Mutating a nanobody against replication protein A 14 kDa subunit B

The target is replication protein A 14 kDa subunit B from Pentapetalae.

Target sequence: MDTSSPAAFVNGALLRRYIGQKVRAVVQVIRSDIGSVTGKSSDDQQIVVKGSPPPSLTTYLEVIGIAESENTIRAEVWTNFGDNFDAQNYNELCKLANGEFRHMFI

Starting nanobody, numbered sequentially along the chain: EVQLLESGGGLVQPGGSLRLSCAASGFPFFVFSMSWVRQAPGKGPEWVSGISALTNSEYYARSVEGRFTISRDNSKNTLYLQMNSLRAEDTAVYYCAKDRTVLGKPGLEDIDHRGQGTLVTVSS

Here is the predicted structure of the unmutated complex.
Amino acid sequence: MDTSSPAAFVNGALLRRYIGQKVRAVVQVIRSDIGSVTGKSSDDQQIVVKGSPPPSLTTYLEVIGIAESENTIRAEVWTNFGDNFDAQNYNELCKLANGEFRHMFI
Amino acid sequence: EVQLLESGGGLVQPGGSLRLSCAASGFPFFVFSMSWVRQAPGKGPEWVSGISALTNSEYYARSVEGRFTISRDNSKNTLYLQMNSLRAEDTAVYYCAKDRTVLGKPGLEDIDHRGQGTLVTVSS
Repeated sequence: MDTSSPAAFVNGALLRRYIGQKVRAVVQVIRSDIGSVTGKSSDDQQIVVKGSPPPSLTTYLEVIGIAESENTIRAEVWTNFGDNFDAQNYNELCKLANGEFRHMFI
Repeated sequence: EVQLLESGGGLVQPGGSLRLSCAASGFPFFVFSMSWVRQAPGKGPEWVSGISALTNSEYYARSVEGRFTISRDNSKNTLYLQMNSLRAEDTAVYYCAKDRTVLGKPGLEDIDHRGQGTLVTVSS
């Protein structure tokens, strides 16, 4: 699958706006199950990420995929972001990318 | 309008240290990866170091790894480069550079703005 297409930057609150579309989100991993990862979004909402994750996961995980529901993403690309991530500023990034400064994120 | 203003350059002896600063304005600094690029007299630009937004992952060219440390302070919209164990070959104009990437690895190909630069001269 071609994963080079733009993905909208979302947190948990924004996911419902992009159902059926490619999104980019960061979650704090809560648990990894067969075929899914359950995580907490930067705005503290639970998100289930469907797919086969990397063999080892860091605390923070970026997922690019298709939003399937207000709390579900079907993963296409997984990226370990390590154990440190500025979730508060990620929420501000999402506001900028979906508003006034969206032209800088294309 | 993106503005990047470097400072902290000067004349230093080999083995010495300098700390460069870059004041950023006109864009949401905290969301973009940032880089330092240098250009020695008569040479093309060389990417030196970069730092990712939000993860603060640090990247270094092999020529400076272990001697230079990049950092950022989002509350002050400022990028830093601590340069230790300086060598004559580090002599160059150092530029602060904004990357167009948000969460990705910074690199020379993705720089969309840079400042006027600050001169670092390493000489005995």

All structures and mutation effects here are computed predictions, not experimental measurements.

Q: Binder L54, in CDR2, lies against target F85, D86, N89 and Y90, and its backbone hydrogen-bonds to that of D86. What does L54T do?

A: The mutant is predicted to bind much more weakly, so the starting sequence remains the working design. No reliable binding pose emerges. Threonine is shorter and more polar than leucine, and probably cannot fill the space beside the two aromatic rings.

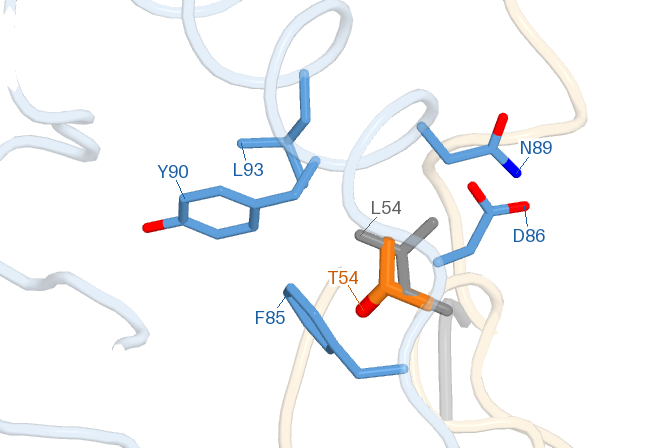
L54T beside target F85, D86, N89, Y90 and L93, with the old side chain in gray, the new one in orange and target residues in blue. Only one of the repeated predictions is pictured each time, with dashes for its possible hydrogen bonds; a bond that most other predictions lack is treated as absent in the text.

Q: In CDR1, binder F30 rests on the target's helical residues N89, E92 and L96. How does F30Q fare?

A: Predicted binding is essentially unchanged, and F30 stays. Glutamine gives up the ring's packing but makes a backbone hydrogen bond to target N89. Binder V31, R100 and L103 pick up target L96, I106 and R24 respectively, while binder T55 loses target F81. The gains may roughly offset the losses.

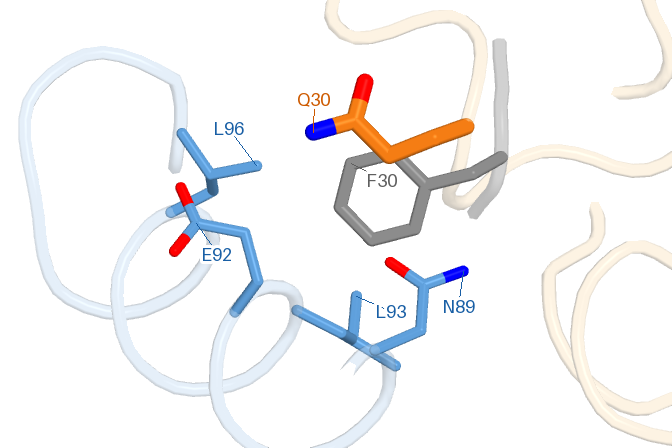
F30Q with target N89, E92, L93 and L96.

Q: Binder L108, in CDR3, has no consistent contact with the target. What happens with L108M?

A: The mutant scores about level with the working design and is not kept. Methionine finds no lasting partner either, so this exchange of hydrophobic side chains probably lies outside the interface.

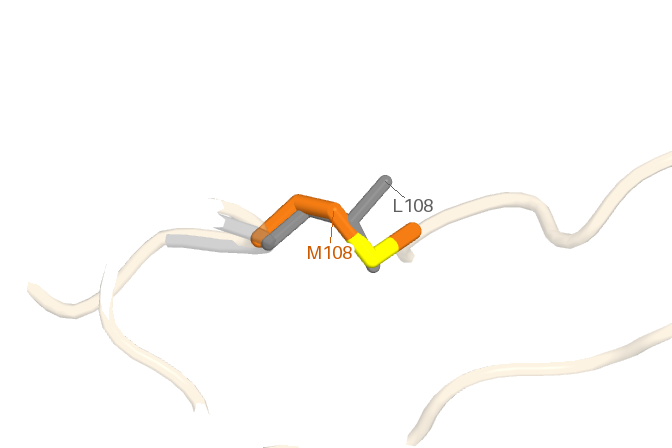
L108M, with no target residue close enough to draw.

Q: Binder L103, also in CDR3, touches the target aromatics F9, F81 and Y90. What is the effect of L103D?

A: Predicted binding is reduced, and leucine is retained. Aspartate keeps only the F81 contact and sits near target E62, another negative charge. Lost hydrophobic packing and charge repulsion are the likely costs. CDR2 is affected too: binder L54 gains target F81 but loses its contact with N89 and its hydrogen bond to D86.

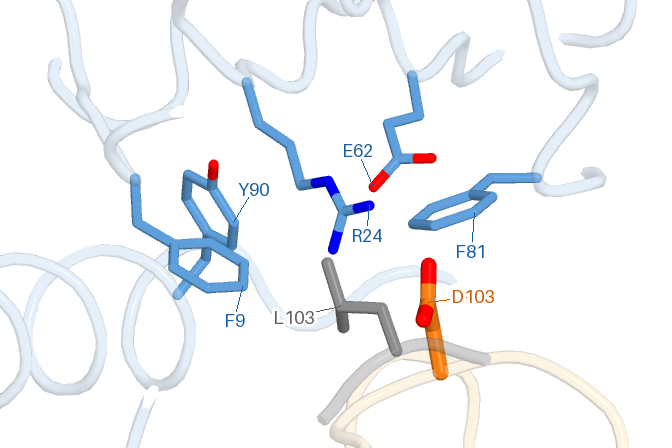
L103D among target F9, R24, E62, F81 and Y90.

Q: L54V puts a smaller hydrophobic residue in place of the binder leucine that meets target F85, D86, N89 and Y90. How does it compare?

A: It scores below the working design and is dropped. The nanobody's placement is too uncertain to assign contacts. Valine is a carbon shorter and branches next to the backbone, which suggests that being nonpolar is not enough here without leucine's reach and shape.

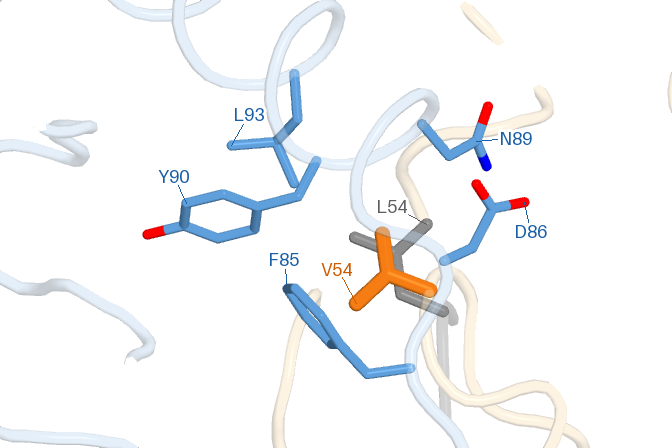
L54V with target F85, D86, N89, Y90 and L93.

Q: L54Q offers a longer, polar side chain to the same target patch of F85, D86, N89 and Y90. What follows?

A: Predicted binding is greatly reduced, and L54 stays. Again there is no dependable pose. Glutamine has the length, but its amide is probably costly to bury against aromatic rings. Together, the substitutions at this position point to a need for both leucine's shape and its nonpolar character.

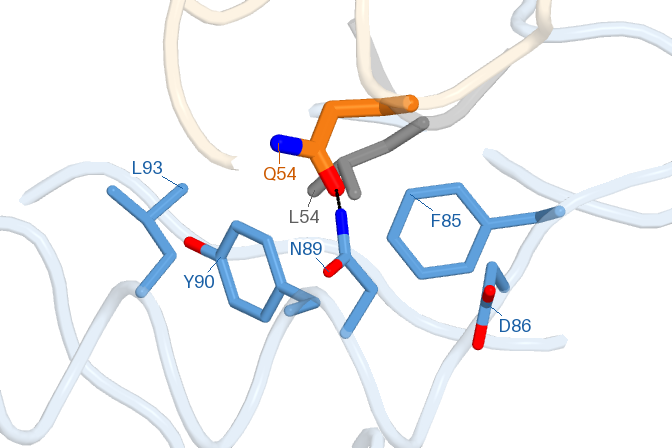
L54Q with target F85, D86, N89, Y90 and L93.

Q: F30L trades the binder ring lying on target N89, E92 and L96 for a branched aliphatic chain. What is the result?

A: This mutant is predicted to bind more weakly and is set aside. Its contacts cannot be read with confidence. Leucine may lose the broad packing face of phenylalanine without the compensating interactions seen with glutamine.

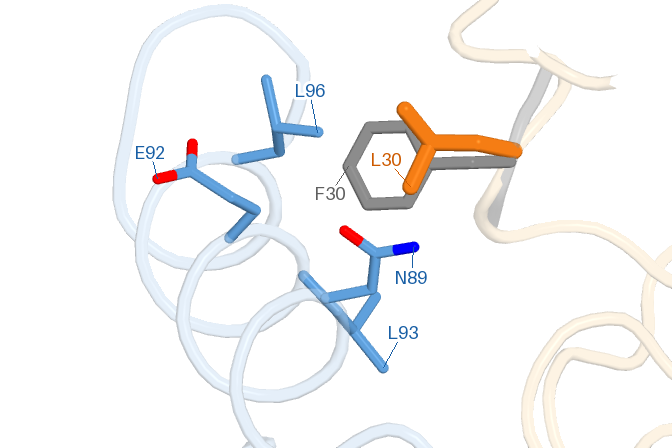
F30L beside target N89, E92, L93 and L96.

Q: Binder V102, in CDR3, sits among target F9, L93 and F105. V102L lengthens it by one carbon. What comes of that?

A: Predicted binding is reduced, so the working design keeps valine. Leucine still meets target F9 and F105 but no longer L93. In CDR1, binder P28 loses target F101 and binder V31 loses target F105. The extra bulk may fit poorly here and hold the neighbouring loop away from the target.

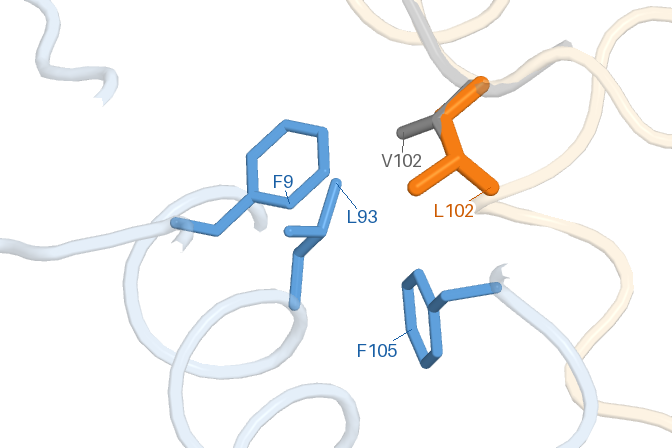
V102L with target F9, L93 and F105.

Q: Binder R100, in CDR3, holds no stable contact with the target. What does R100Q do?

A: Predicted binding stays about the same, and arginine is retained. Glutamine does touch target I106, but neither that contact nor the removal of a positive charge appears to matter much.

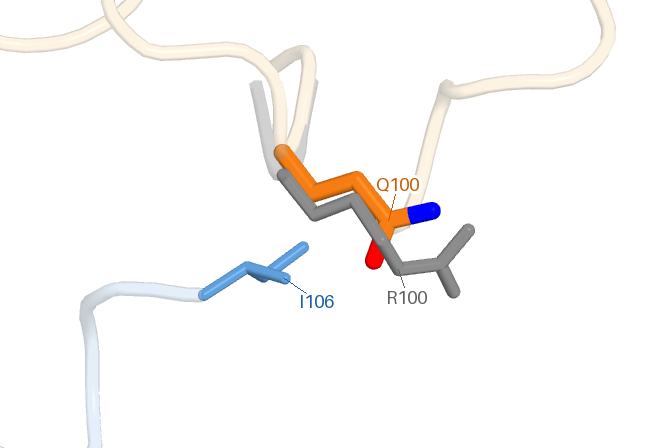
R100Q with target I106.

Q: Binder P28, in CDR1, sits against target L96 and F101. How does P28F fare?

A: The mutant is predicted to bind more tightly and becomes the working design. Phenylalanine preserves both contacts and extends to target M104. The larger ring probably covers more of this hydrophobic patch, although release from proline's backbone constraint could also contribute.

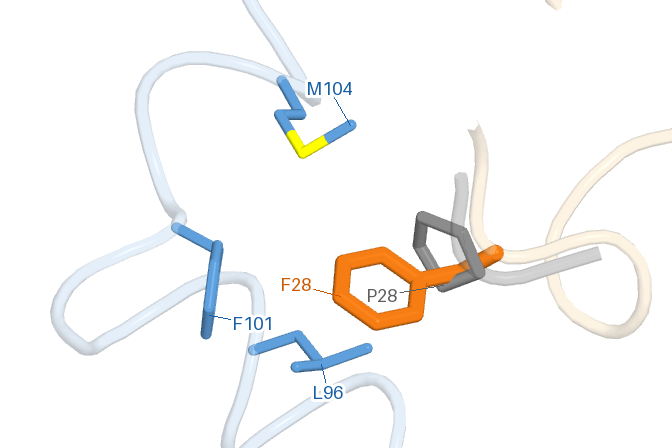
P28F with target L96, F101 and M104.

Q: Nearby, binder V31 touches target L93 and F105. What happens when V31A is added to the working design?

A: Predicted binding is improved, and the mutation is carried forward. Alanine touches only target F105. Binder F28 now reaches that same ring and binder F32 also rests on it, while binder V102 loses it. A smaller residue at position 31 may let the neighbouring CDR1 aromatics settle closer to the target.

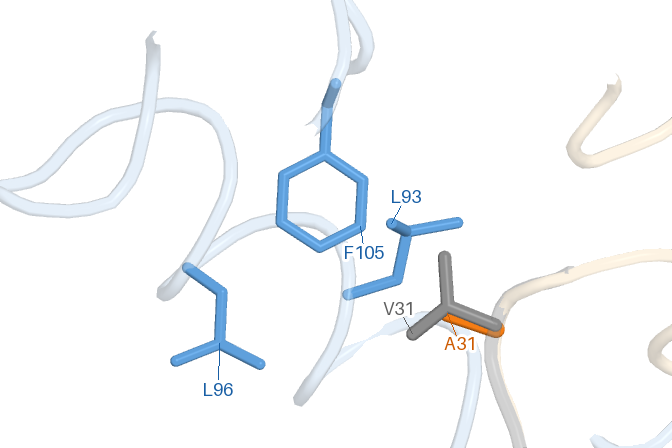
V31A with target L93, L96 and F105.

Q: Binder F30 now lies along target N89, E92, L93 and L96. What is the effect of F30H?

A: The mutant scores far below the working design, so F30 remains. No trustworthy pose is available to explain why. Histidine's smaller, polar ring may suit the target leucines poorly while being too rigid to adapt as glutamine can. The glutamine mutant lacks P28F/V31A, however, so the comparison is loose.

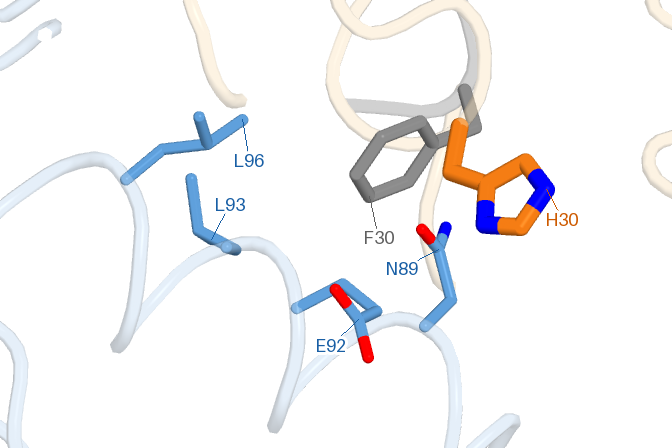
F30H with target N89, E92, L93 and L96.

Q: In CDR3, binder V102 currently contacts target F9 and L93. How does V102A compare?

A: It scores above the working design and replaces it. Alanine keeps target F9, gives up L93 and recovers F105, while binder A31 and L103 both pick up target L93. Since the larger leucine reduces predicted binding at this position, space here is probably tight, and a lone methyl group may allow CDR1 and CDR3 to draw closer to the target helix.

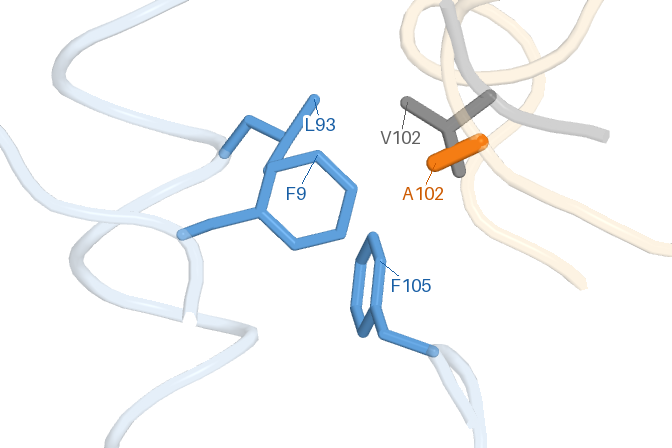
V102A with target F9, L93 and F105.

Q: Binder S57, in CDR2, makes no persistent contact with the target. What does S57T do?

A: Predicted binding is essentially unchanged, and serine stays. Threonine retains a hydroxyl and adds a methyl group, but it forms no lasting contact either. The position is probably too far from the target for so small a change to register.

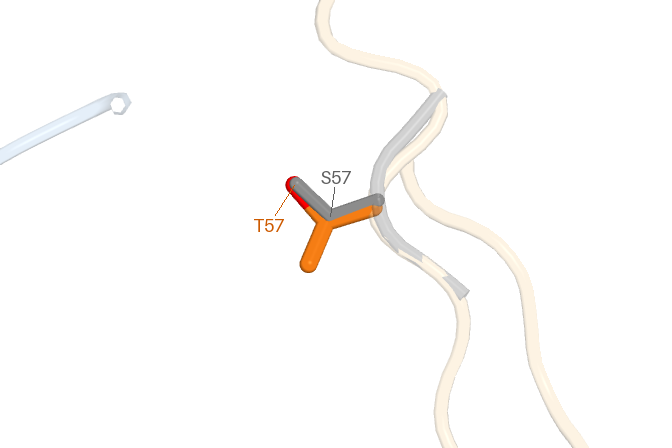
S57T, with no target residue near enough to show.

Q: Its neighbour, binder E58, also lacks a regular partner on the target. E58T shortens the side chain and removes a negative charge. What is the result?

A: The mutant scores about the same as the working design and is not adopted. Threonine likewise has no consistent contact, which suggests that the charge at this position contributes little to the interface.

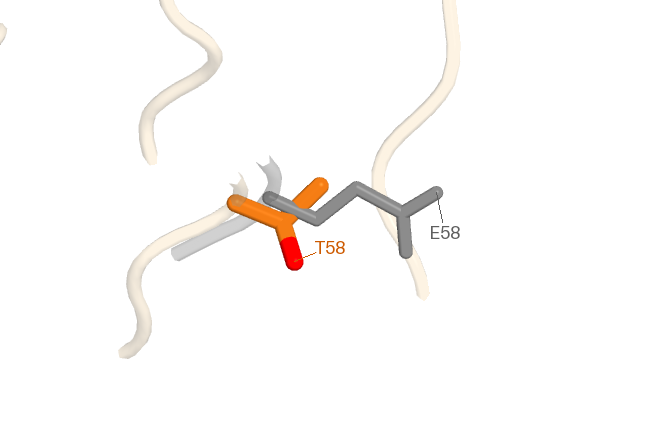
E58T, with no target residue within drawing distance.

Q: Binder S52, also in CDR2, has no sustained contact with the target. S52R introduces a long, positively charged side chain. How does it fare?

A: This mutant is predicted to bind more tightly and becomes the working design. Arginine reaches target F81, the strand residue that binder T55 and L103 also touch. Its aliphatic stem and flat guanidinium group are both suited to lying against an aromatic ring. No salt bridge appears, so the gain more likely comes from added packing than from charge pairing.

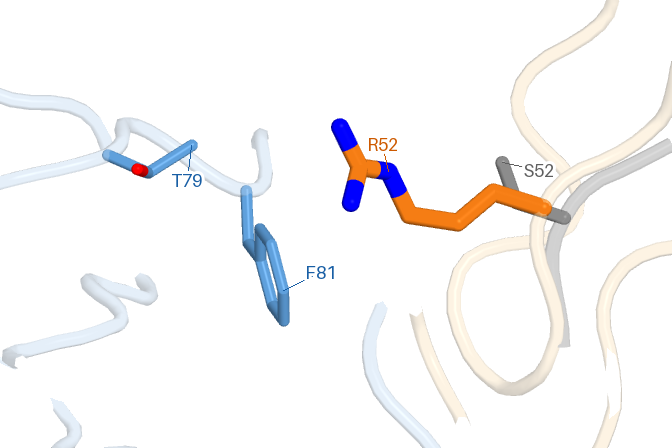
S52R with target T79 and F81.

The best design overall carries P28F/V31A/S52R/V102A. It is predicted to bind far more tightly than the starting nanobody, and its interface is modelled with confidence.

Final sequence: EVQLLESGGGLVQPGGSLRLSCAASGFFFFAFSMSWVRQAPGKGPEWVSGIRALTNSEYYARSVEGRFTISRDNSKNTLYLQMNSLRAEDTAVYYCAKDRTALGKPGLEDIDHRGQGTLVTVSS

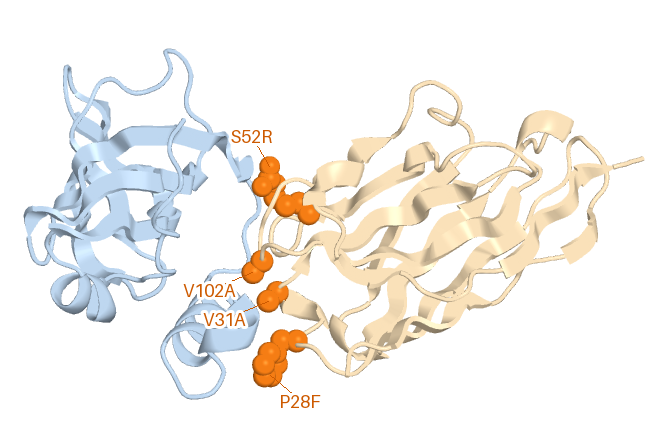
The whole final complex, with the target in pale blue, the binder in pale orange and the side chains of P28F/V31A/S52R/V102A as orange spheres.

The predictions favor a largely hydrophobic binding surface, with large side chains where there is room and small ones between them. In CDR1, binder F28, F30 and F32 together cover target L93, L96, F101, M104 and F105. In CDR2, binder position 54 favors leucine, which lies against target F85 and Y90 and makes a backbone hydrogen bond to D86, while a long arginine at binder position 52 joins T55 on target F81. In CDR3, binder L103 supplies nonpolar packing against target F81 and Y90. Binder positions 31 and 102, both next to target F105, favor alanine over valine.

The predictions argue against shorter or polar residues at binder position 54, extra bulk at 102, and a negative charge at 103, close to target E62. Leucine and histidine are poor substitutes for binder F30, although glutamine is tolerated in the starting design. The mutations tried at binder positions 57, 58, 100 and 108 make little difference to predicted binding.